The target was the NIF system FeS cluster assembly NifU N-terminal domain-containing protein from Bacteria candidate phyla.

Target sequence: MYYSKTILKRFLSPKFMGKITKPDGVGNTQNLKCGDVMKIYLKVSKKQGKEVISEIKFETMGCGHAIASTDMICELALGKTLEQAKKIKFSDVALKLGQMPPQKLHCSSLAQYALQQAIFDYEKKHLKPKATPKKN

Starting minibinder sequence: SEAEKLTNEAYEALEKLSRSEKMKALYGLPPDEFQEKVYKAFREIYKEFRKKLKKVLDPESDEFMELMFEVNEKAQEYFEKMFKVWKERKAKQ

Here is the predicted structure of the unmutated complex.
Amino acid sequence: MYYSKTILKRFLSPKFMGKITKPDGVGNTQNLKCGDVMKIYLKVSKKQGKEVISEIKFETMGCGHAIASTDMICELALGKTLEQAKKIKFSDVALKLGQMPPQKLHCSSLAQYALQQAIFDYEKKHLKPKATPKKN
Amino acid sequence: SEAEKLTNEAYEALEKLSRSEKMKALYGLPPDEFQEKVYKAFREIYKEFRKKLKKVLDPESDEFMELMFEVNEKAQEYFEKMFKVWKERKAKQ
């Protein structure tokens, strides 16, 4: 049996697995076919006037492929603006992960959606009134 | 090999636990609680397997990492079977 070194190392020693005590945003997704759940927690700070992901953690009770892919997605998201992080997709890490069985793709892509949900959760909680339209 | 024996023992422990009365009691729970409690129970077998495997394989070796991954994948297979039963029971209510 052969697995990519990236998958094995990320599975055994994920950098971002865990919880955040008082997160600024939380995303939850579930794959209804396999029952896998993905939770992503984030904190947001301002850097040079832009909102950036300053801390990110995930929890899953899913397969090793889901753990490895999510850990890599969290690594990509750290330090990104919210707009940049919304665009992160599973395909951004797929080449580094190597081949995986087709049946694992659904569980492995939960992180993408959980991240988007966490950002949306943050934005909903921090929605600001529309500024008065500029004149002149 | 001793590593293969330990791995098969972990597979057998997962199977036995998945059919136990303790696990059958969980089928009435909401889906997130069901998953969480099943995973918690399987994690104890995984921890014991890791502890034993460290005694016979270098933790940095490819074989160690692959076996740890495979036992996790087997646990997910049993979870998915249990989740299918959980869904079937919910559909009949």

Every structure here, and every verdict on whether an edit helped, hurt or left binding alone, was computed rather than measured.

## Mutant 1: Glu80Met + Phe83Thr

Glu80Met + Phe83Thr, both in the binder's fourth helix, scored below the starting design, which remained the incumbent. Methionine touched target Cys34 as the glutamate had. Phe83 had covered target Cys34 and Gly35, whereas the smaller threonine met Leu32 instead, and a hydrogen bond to the Gly35 backbone passed from binder Gln35 to Gln76. Losing the ring may have hurt, but the two edits were not tested separately.

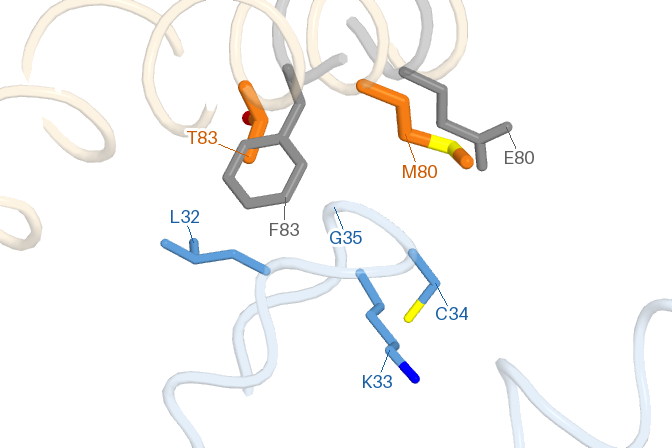
Glu80Met + Phe83Thr beside target Leu32, Cys34 and Gly35, with old side chains in gray, new ones in orange and target residues in blue. Throughout, dashed lines are the polar contacts of just the one model drawn; only those that persist from model to model count as bonds in the text.

## Mutant 2: Met68Trp + Phe83Tyr

Met68Trp + Phe83Tyr made a poorer predicted binder than the incumbent. On the fourth helix, tryptophan kept methionine's contact with target Leu12 and reached Phe11, while binder Tyr46 lost its hold on that ring. Tyr83 stayed against target Cys34 and Gly35, added Lys33 and hydrogen-bonded to the Leu32 backbone. These additions did not pay off, perhaps because the bulky tryptophan displaced a useful neighbor.

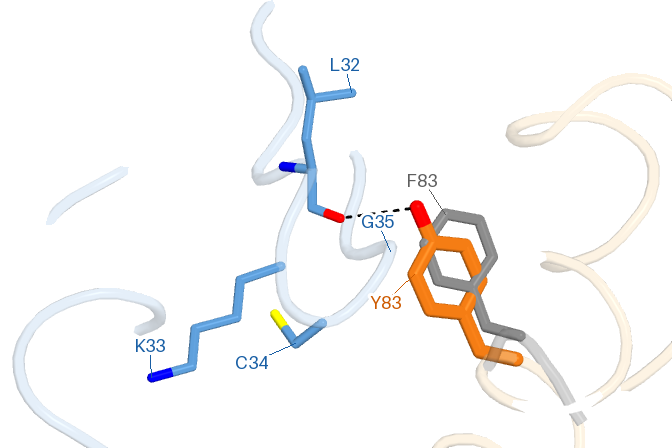
Phe83Tyr with target Leu32, Lys33, Cys34 and Gly35.

## Mutant 3: Tyr39Phe + Phe83Asp

Tyr39Phe + Phe83Asp was predicted to be severely damaging. The binder could no longer be placed reliably, so its new contacts are unknown. Tyr39, on the third helix, had rested against target Met61 and now lacked its hydroxyl. Position 83 exchanged the ring over target Cys34 and Gly35 for a short, charged group that is costly to bury. Either edit could have been responsible.

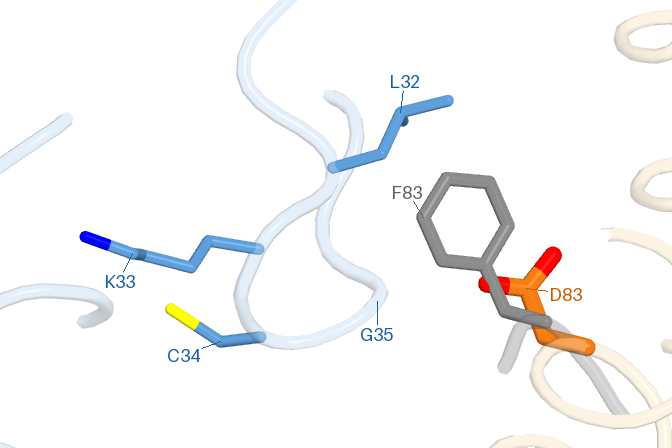
Phe83Asp with the target stretch from Leu32 to Gly35.

## Mutant 4: Glu66Gln + Phe69Pro

Glu66Gln + Phe69Pro ranked far worse than the incumbent and gave no trustworthy bound structure. Glu66 had touched target Tyr3 and Leu8, while Phe69 had nestled among Tyr3, Ile7, Leu8, Phe11, Gly64 and His65. Proline is the likelier culprit, since it removes that ring and tends to disrupt a helix, although its effect was not isolated.

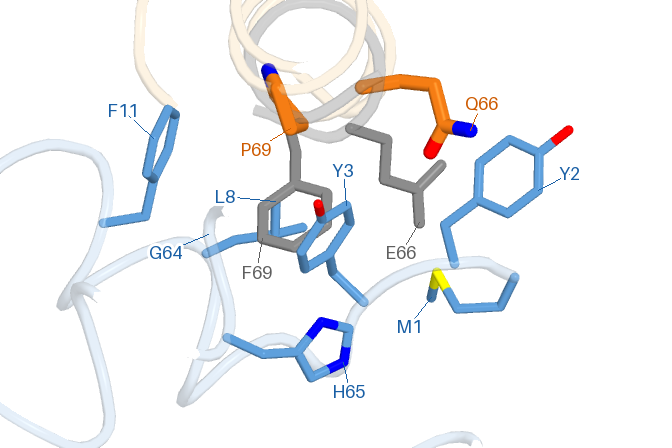
Glu66Gln + Phe69Pro with target Tyr3, Leu8, Phe11, Gly64 and His65.

## Mutant 5: Glu66Tyr

Glu66Tyr was predicted to be tolerated, ranking about level with the incumbent, and was not kept. Tyrosine retained the contact with target Tyr3 but gave up Leu8, and binder Glu70 gained a hydrogen bond to Tyr3. That such different side chains fared alike suggests this fourth-helix position was fairly permissive.

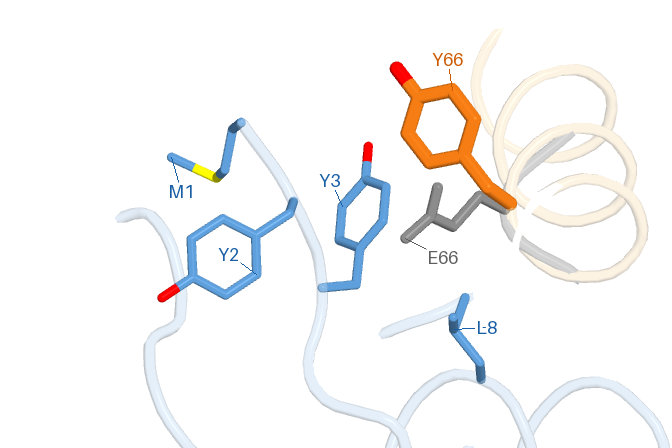
Glu66Tyr near target Met1, Tyr2, Tyr3 and Leu8.

## Mutant 6: Glu73Phe

With Glu73Phe, the modelled interaction got weaker. From the middle of the fourth helix, the glutamate had formed a salt bridge with target Lys104 and a hydrogen bond to the Gly64 backbone. Phenylalanine can make neither and simply leaned against Lys104. Binder Asn72 picked up a bond to Gly64, apparently too little compensation, and binder Gln76 lost touch with target Gly62.

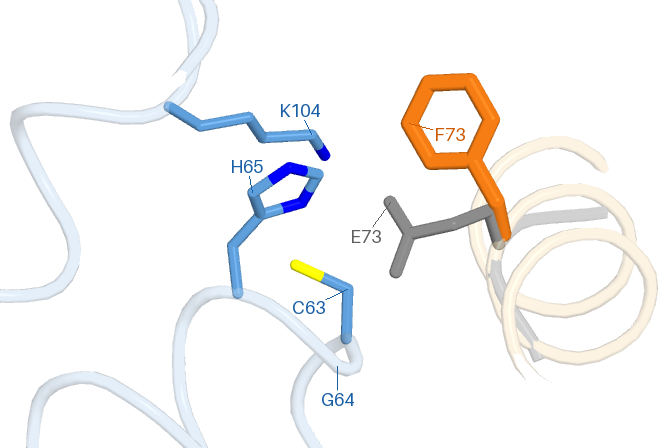
Glu73Phe with target Cys63, Gly64, His65 and Lys104.

## Mutant 7: Lys22Glu + Gln76His

Lys22Glu + Gln76His scored above the starting design, and both edits passed into the new incumbent. Position 22, in the binder's second helix, had no lasting contact with the target before or after. On the fourth helix, histidine kept glutamine's contacts with target Gly62 and Cys63, but traded a hydrogen bond to the Met61 backbone for one to Asp36, against which it also settled. Pairing with that acid plausibly explains the gain, though a contribution from Lys22Glu cannot be excluded.

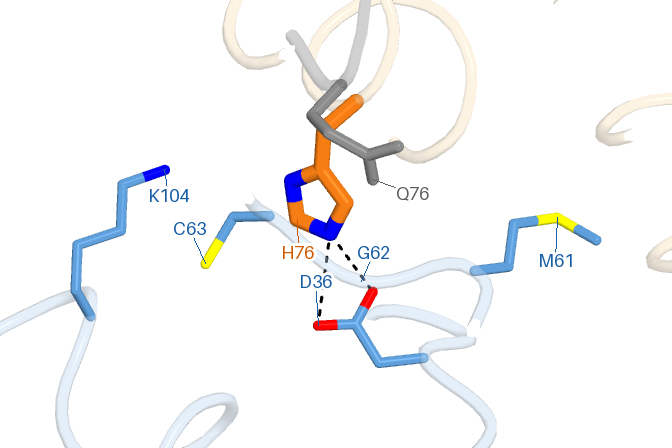
Gln76His among target Asp36, Met61, Gly62 and Cys63.

## Mutant 8: Glu36Gln + His76Arg

Against the new incumbent, Glu36Gln + His76Arg ranked worse. Arginine replaced histidine's hydrogen bond to target Asp36 with a salt bridge and bonded to the Met61 backbone. An unfavorable approach between binder Glu80 and target Asp36 also disappeared. On the third helix, binder residue 36 lost only a glancing touch on target Met61. These mostly attractive changes do not explain the result.

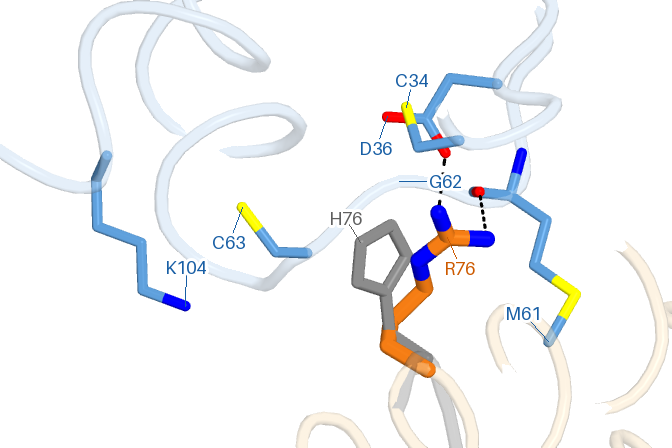
His76Arg with target Asp36, Met61, Gly62, Cys63 and Lys104.

## Mutant 9: Met68Val

Met68Val was predicted to be advantageous and was carried forward. Valine touched target Leu12 as methionine had, so the visible differences lay elsewhere. Binder Gln35 gained a hydrogen bond to target Gln30, binder Tyr39 gained one to the target's Gly62 backbone, and binder Glu36 took over from Gln35 against target Met61. Binder Glu66 and Glu73 lost contact with target Leu8 and Cys63, respectively. A compact hydrophobic side chain may have let the helices seat more favorably.

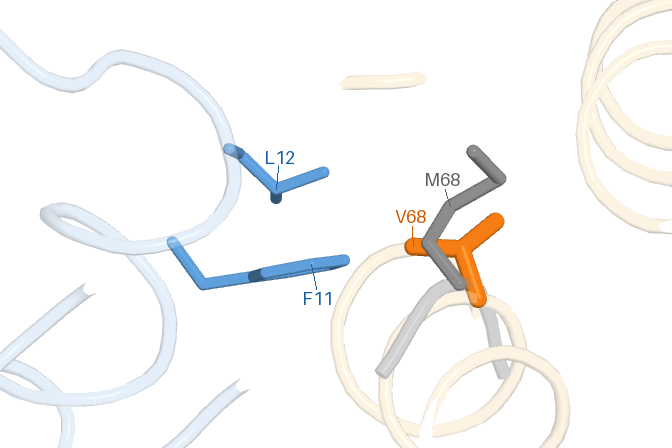
Met68Val beside target Phe11 and Leu12.

## Mutant 10: Tyr39Arg

Tyr39Arg produced a far poorer predicted binder. The tyrosine had lain against target Met61 while hydrogen-bonding to the backbone on either side, at Thr60 and Gly62. Arginine still touched Met61 but bonded only to that residue's backbone. A rigid ring tipped with a hydroxyl probably suited this surface much better than a flexible, charged chain.

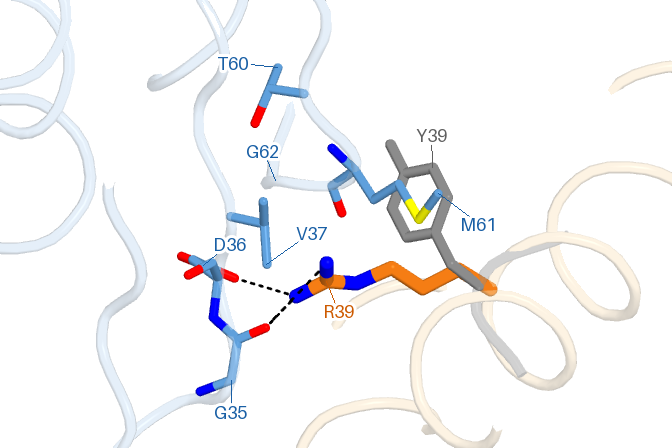
Tyr39Arg with target Thr60, Met61 and Gly62.

## Mutant 11: Asn72Phe

The modelled interaction got stronger with Asn72Phe, and this mutant became the incumbent. Asparagine had touched only target Phe11. Phenylalanine kept that contact and extended from the fourth helix to target Cys63, Gly64 and Ile67. The ring likely filled a largely nonpolar space that the small amide had left open, one helical turn from binder Phe69.

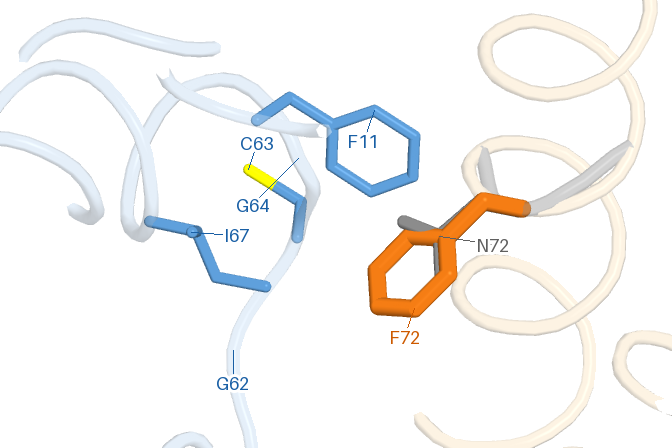
Asn72Phe among target Phe11, Cys63, Gly64 and Ile67.

## Mutant 12: Asp62Glu

Asp62Glu left the ranking essentially unchanged, so the aspartate stayed. Near the start of the fourth helix, it had formed a salt bridge with target Lys5, whereas the longer glutamate found no stable partner. That bridge seems to have mattered little, as is common for charge pairs exposed to water.

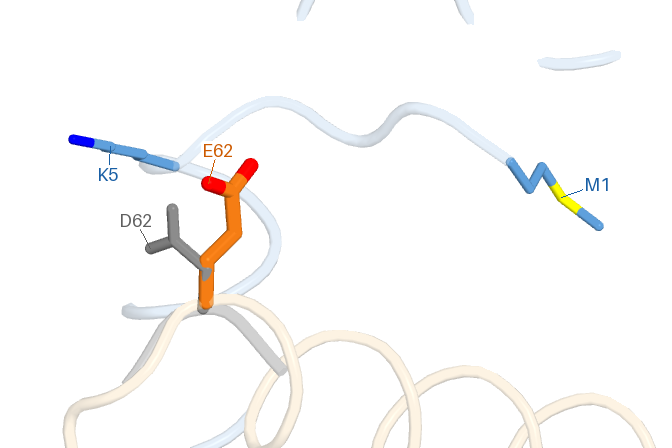
Asp62Glu with target Met1 and Lys5.

## Mutant 13: Glu73Ile

Glu73Ile scored below the incumbent. By now the glutamate touched target Cys63, hydrogen-bonded to His65 and the Gly64 backbone, and paired with Lys104. Isoleucine offered only nonpolar contact with target Tyr3 and His65, and binder His76 no longer nestled against target Asp36. As with phenylalanine earlier, a hydrophobic side chain seemed unable to replace the polar network.

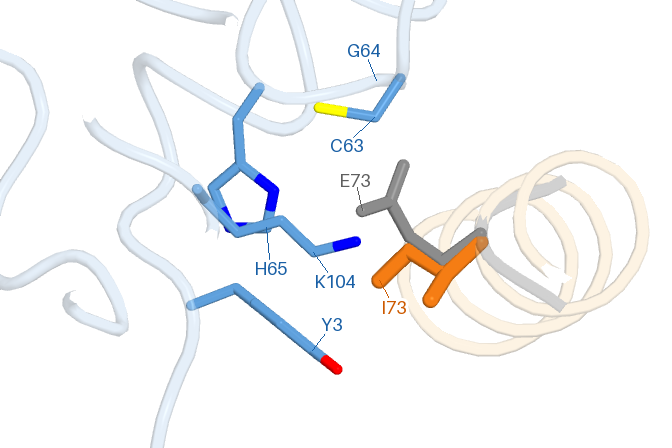
Glu73Ile with target Tyr3, Gly64, His65 and Lys104.

## Mutant 14: Tyr46Trp

Tyr46Trp was predicted to be neutral, and the incumbent stood. Both rings reached from the third helix to target Phe11, and the only addition was a contact between binder Tyr39 and target Gly62. The larger aromatic apparently did the same job as the smaller one.

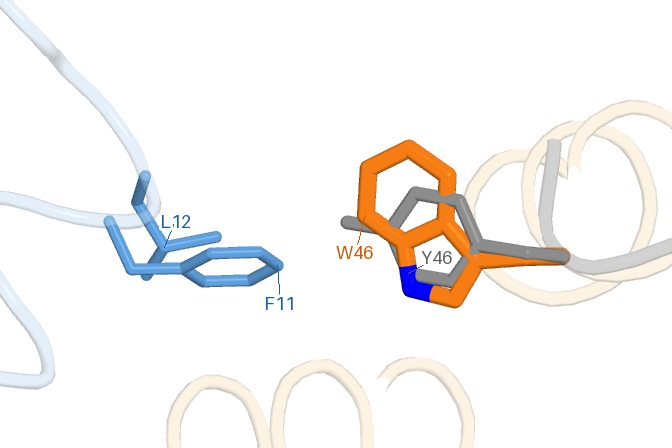
Tyr46Trp beside target Phe11 and Leu12.

## Mutant 15: Phe64Ile + Phe69Lys

Phe64Ile + Phe69Lys scored far below the incumbent, leaving the binder's placement uncertain. Binder Phe64 had made no persistent target contact, though it may have supported the fold. Lysine at 69 put a charge where a ring had fitted among target Tyr3, Ile7, Leu8 and Phe11. Together with the proline mutant, this points to Phe69 as an anchor, although each replacement came with a second edit.

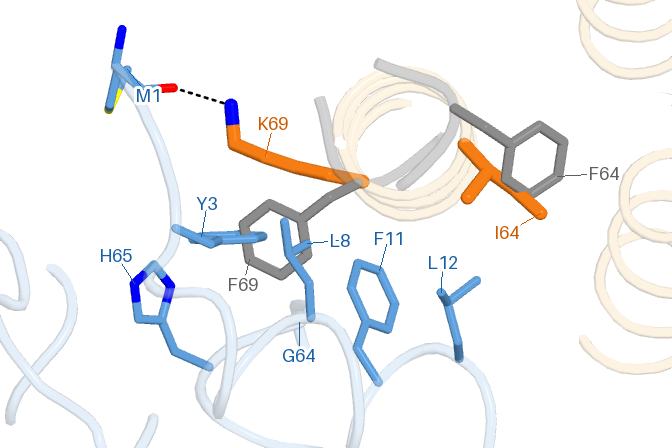
Phe64Ile + Phe69Lys with target Tyr3, Leu8, Phe11, Leu12 and His65.

## Mutant 16: Glu80His

Glu80His ranked about the same as the incumbent and was not adopted. Histidine preserved the contact with target Cys34 and hydrogen-bonded to target Asp36, where glutamate had brought like charges together. Meanwhile, binder Glu36 lost contact with target Met61. The local chemistry looked better, but any benefit was evidently small or offset.

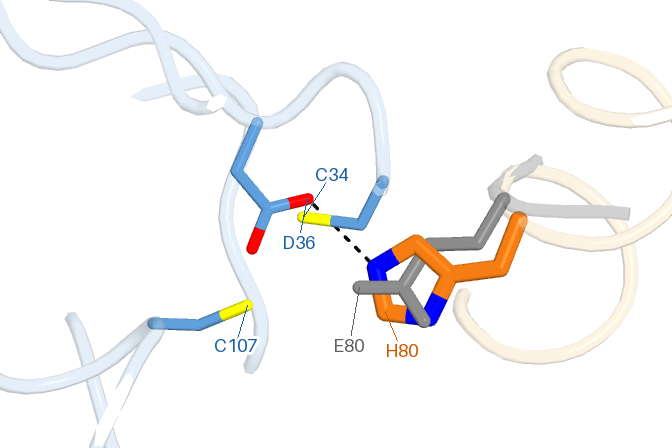
Glu80His with target Cys34, Asp36 and Cys107.

## The final design

The best design was mutant 11, carrying Lys22Glu + Met68Val + Asn72Phe + Gln76His. It ranked far better than the start, and its interface was predicted with confidence.

Final sequence: SEAEKLTNEAYEALEKLSRSEEMKALYGLPPDEFQEKVYKAFREIYKEFRKKLKKVLDPESDEFMELVFEVFEKAHEYFEKMFKVWKERKAKQ

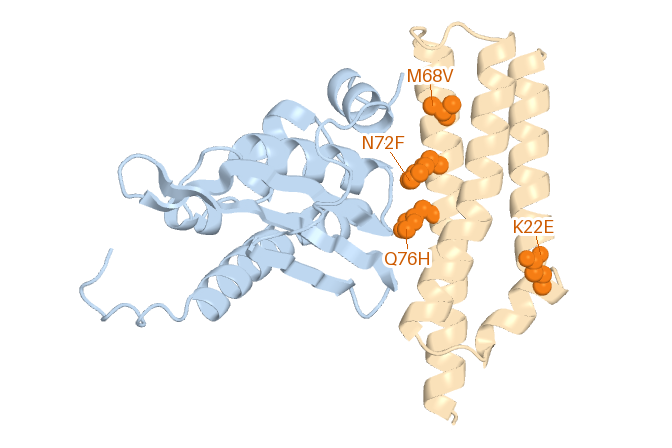
The whole final complex, with the target in pale blue, the binder in pale orange and side chains that differ from the start as orange spheres.

## What this target wants

The predictions favor an aromatic core on the binder's fourth helix, with Phe69 among target Tyr3, Ile7, Leu8 and Phe11, and Phe72 spanning Phe11, Cys63, Gly64 and Ile67. Beside that core, compact valine is preferred to methionine at binder position 68, facing target Leu12.

Around it, they favor specific polar partners: binder Glu73 for target Gly64, His65 and Lys104, and binder Tyr39 for the target backbone at Thr60 and Gly62. Binder His76 against target Asp36, and binder Phe83 over target Cys34 and Gly35, also look preferable, though both were tested only in paired edits. Binder positions 46, 62, 66 and 80 each accepted a substitution without clear gain.

The predictions argue against hydrophobic residues at binder position 73 and, strongly, against arginine at 39. With the caveat that they came in pairs, proline or lysine at 69 and small polar or acidic residues at 83 are also best avoided.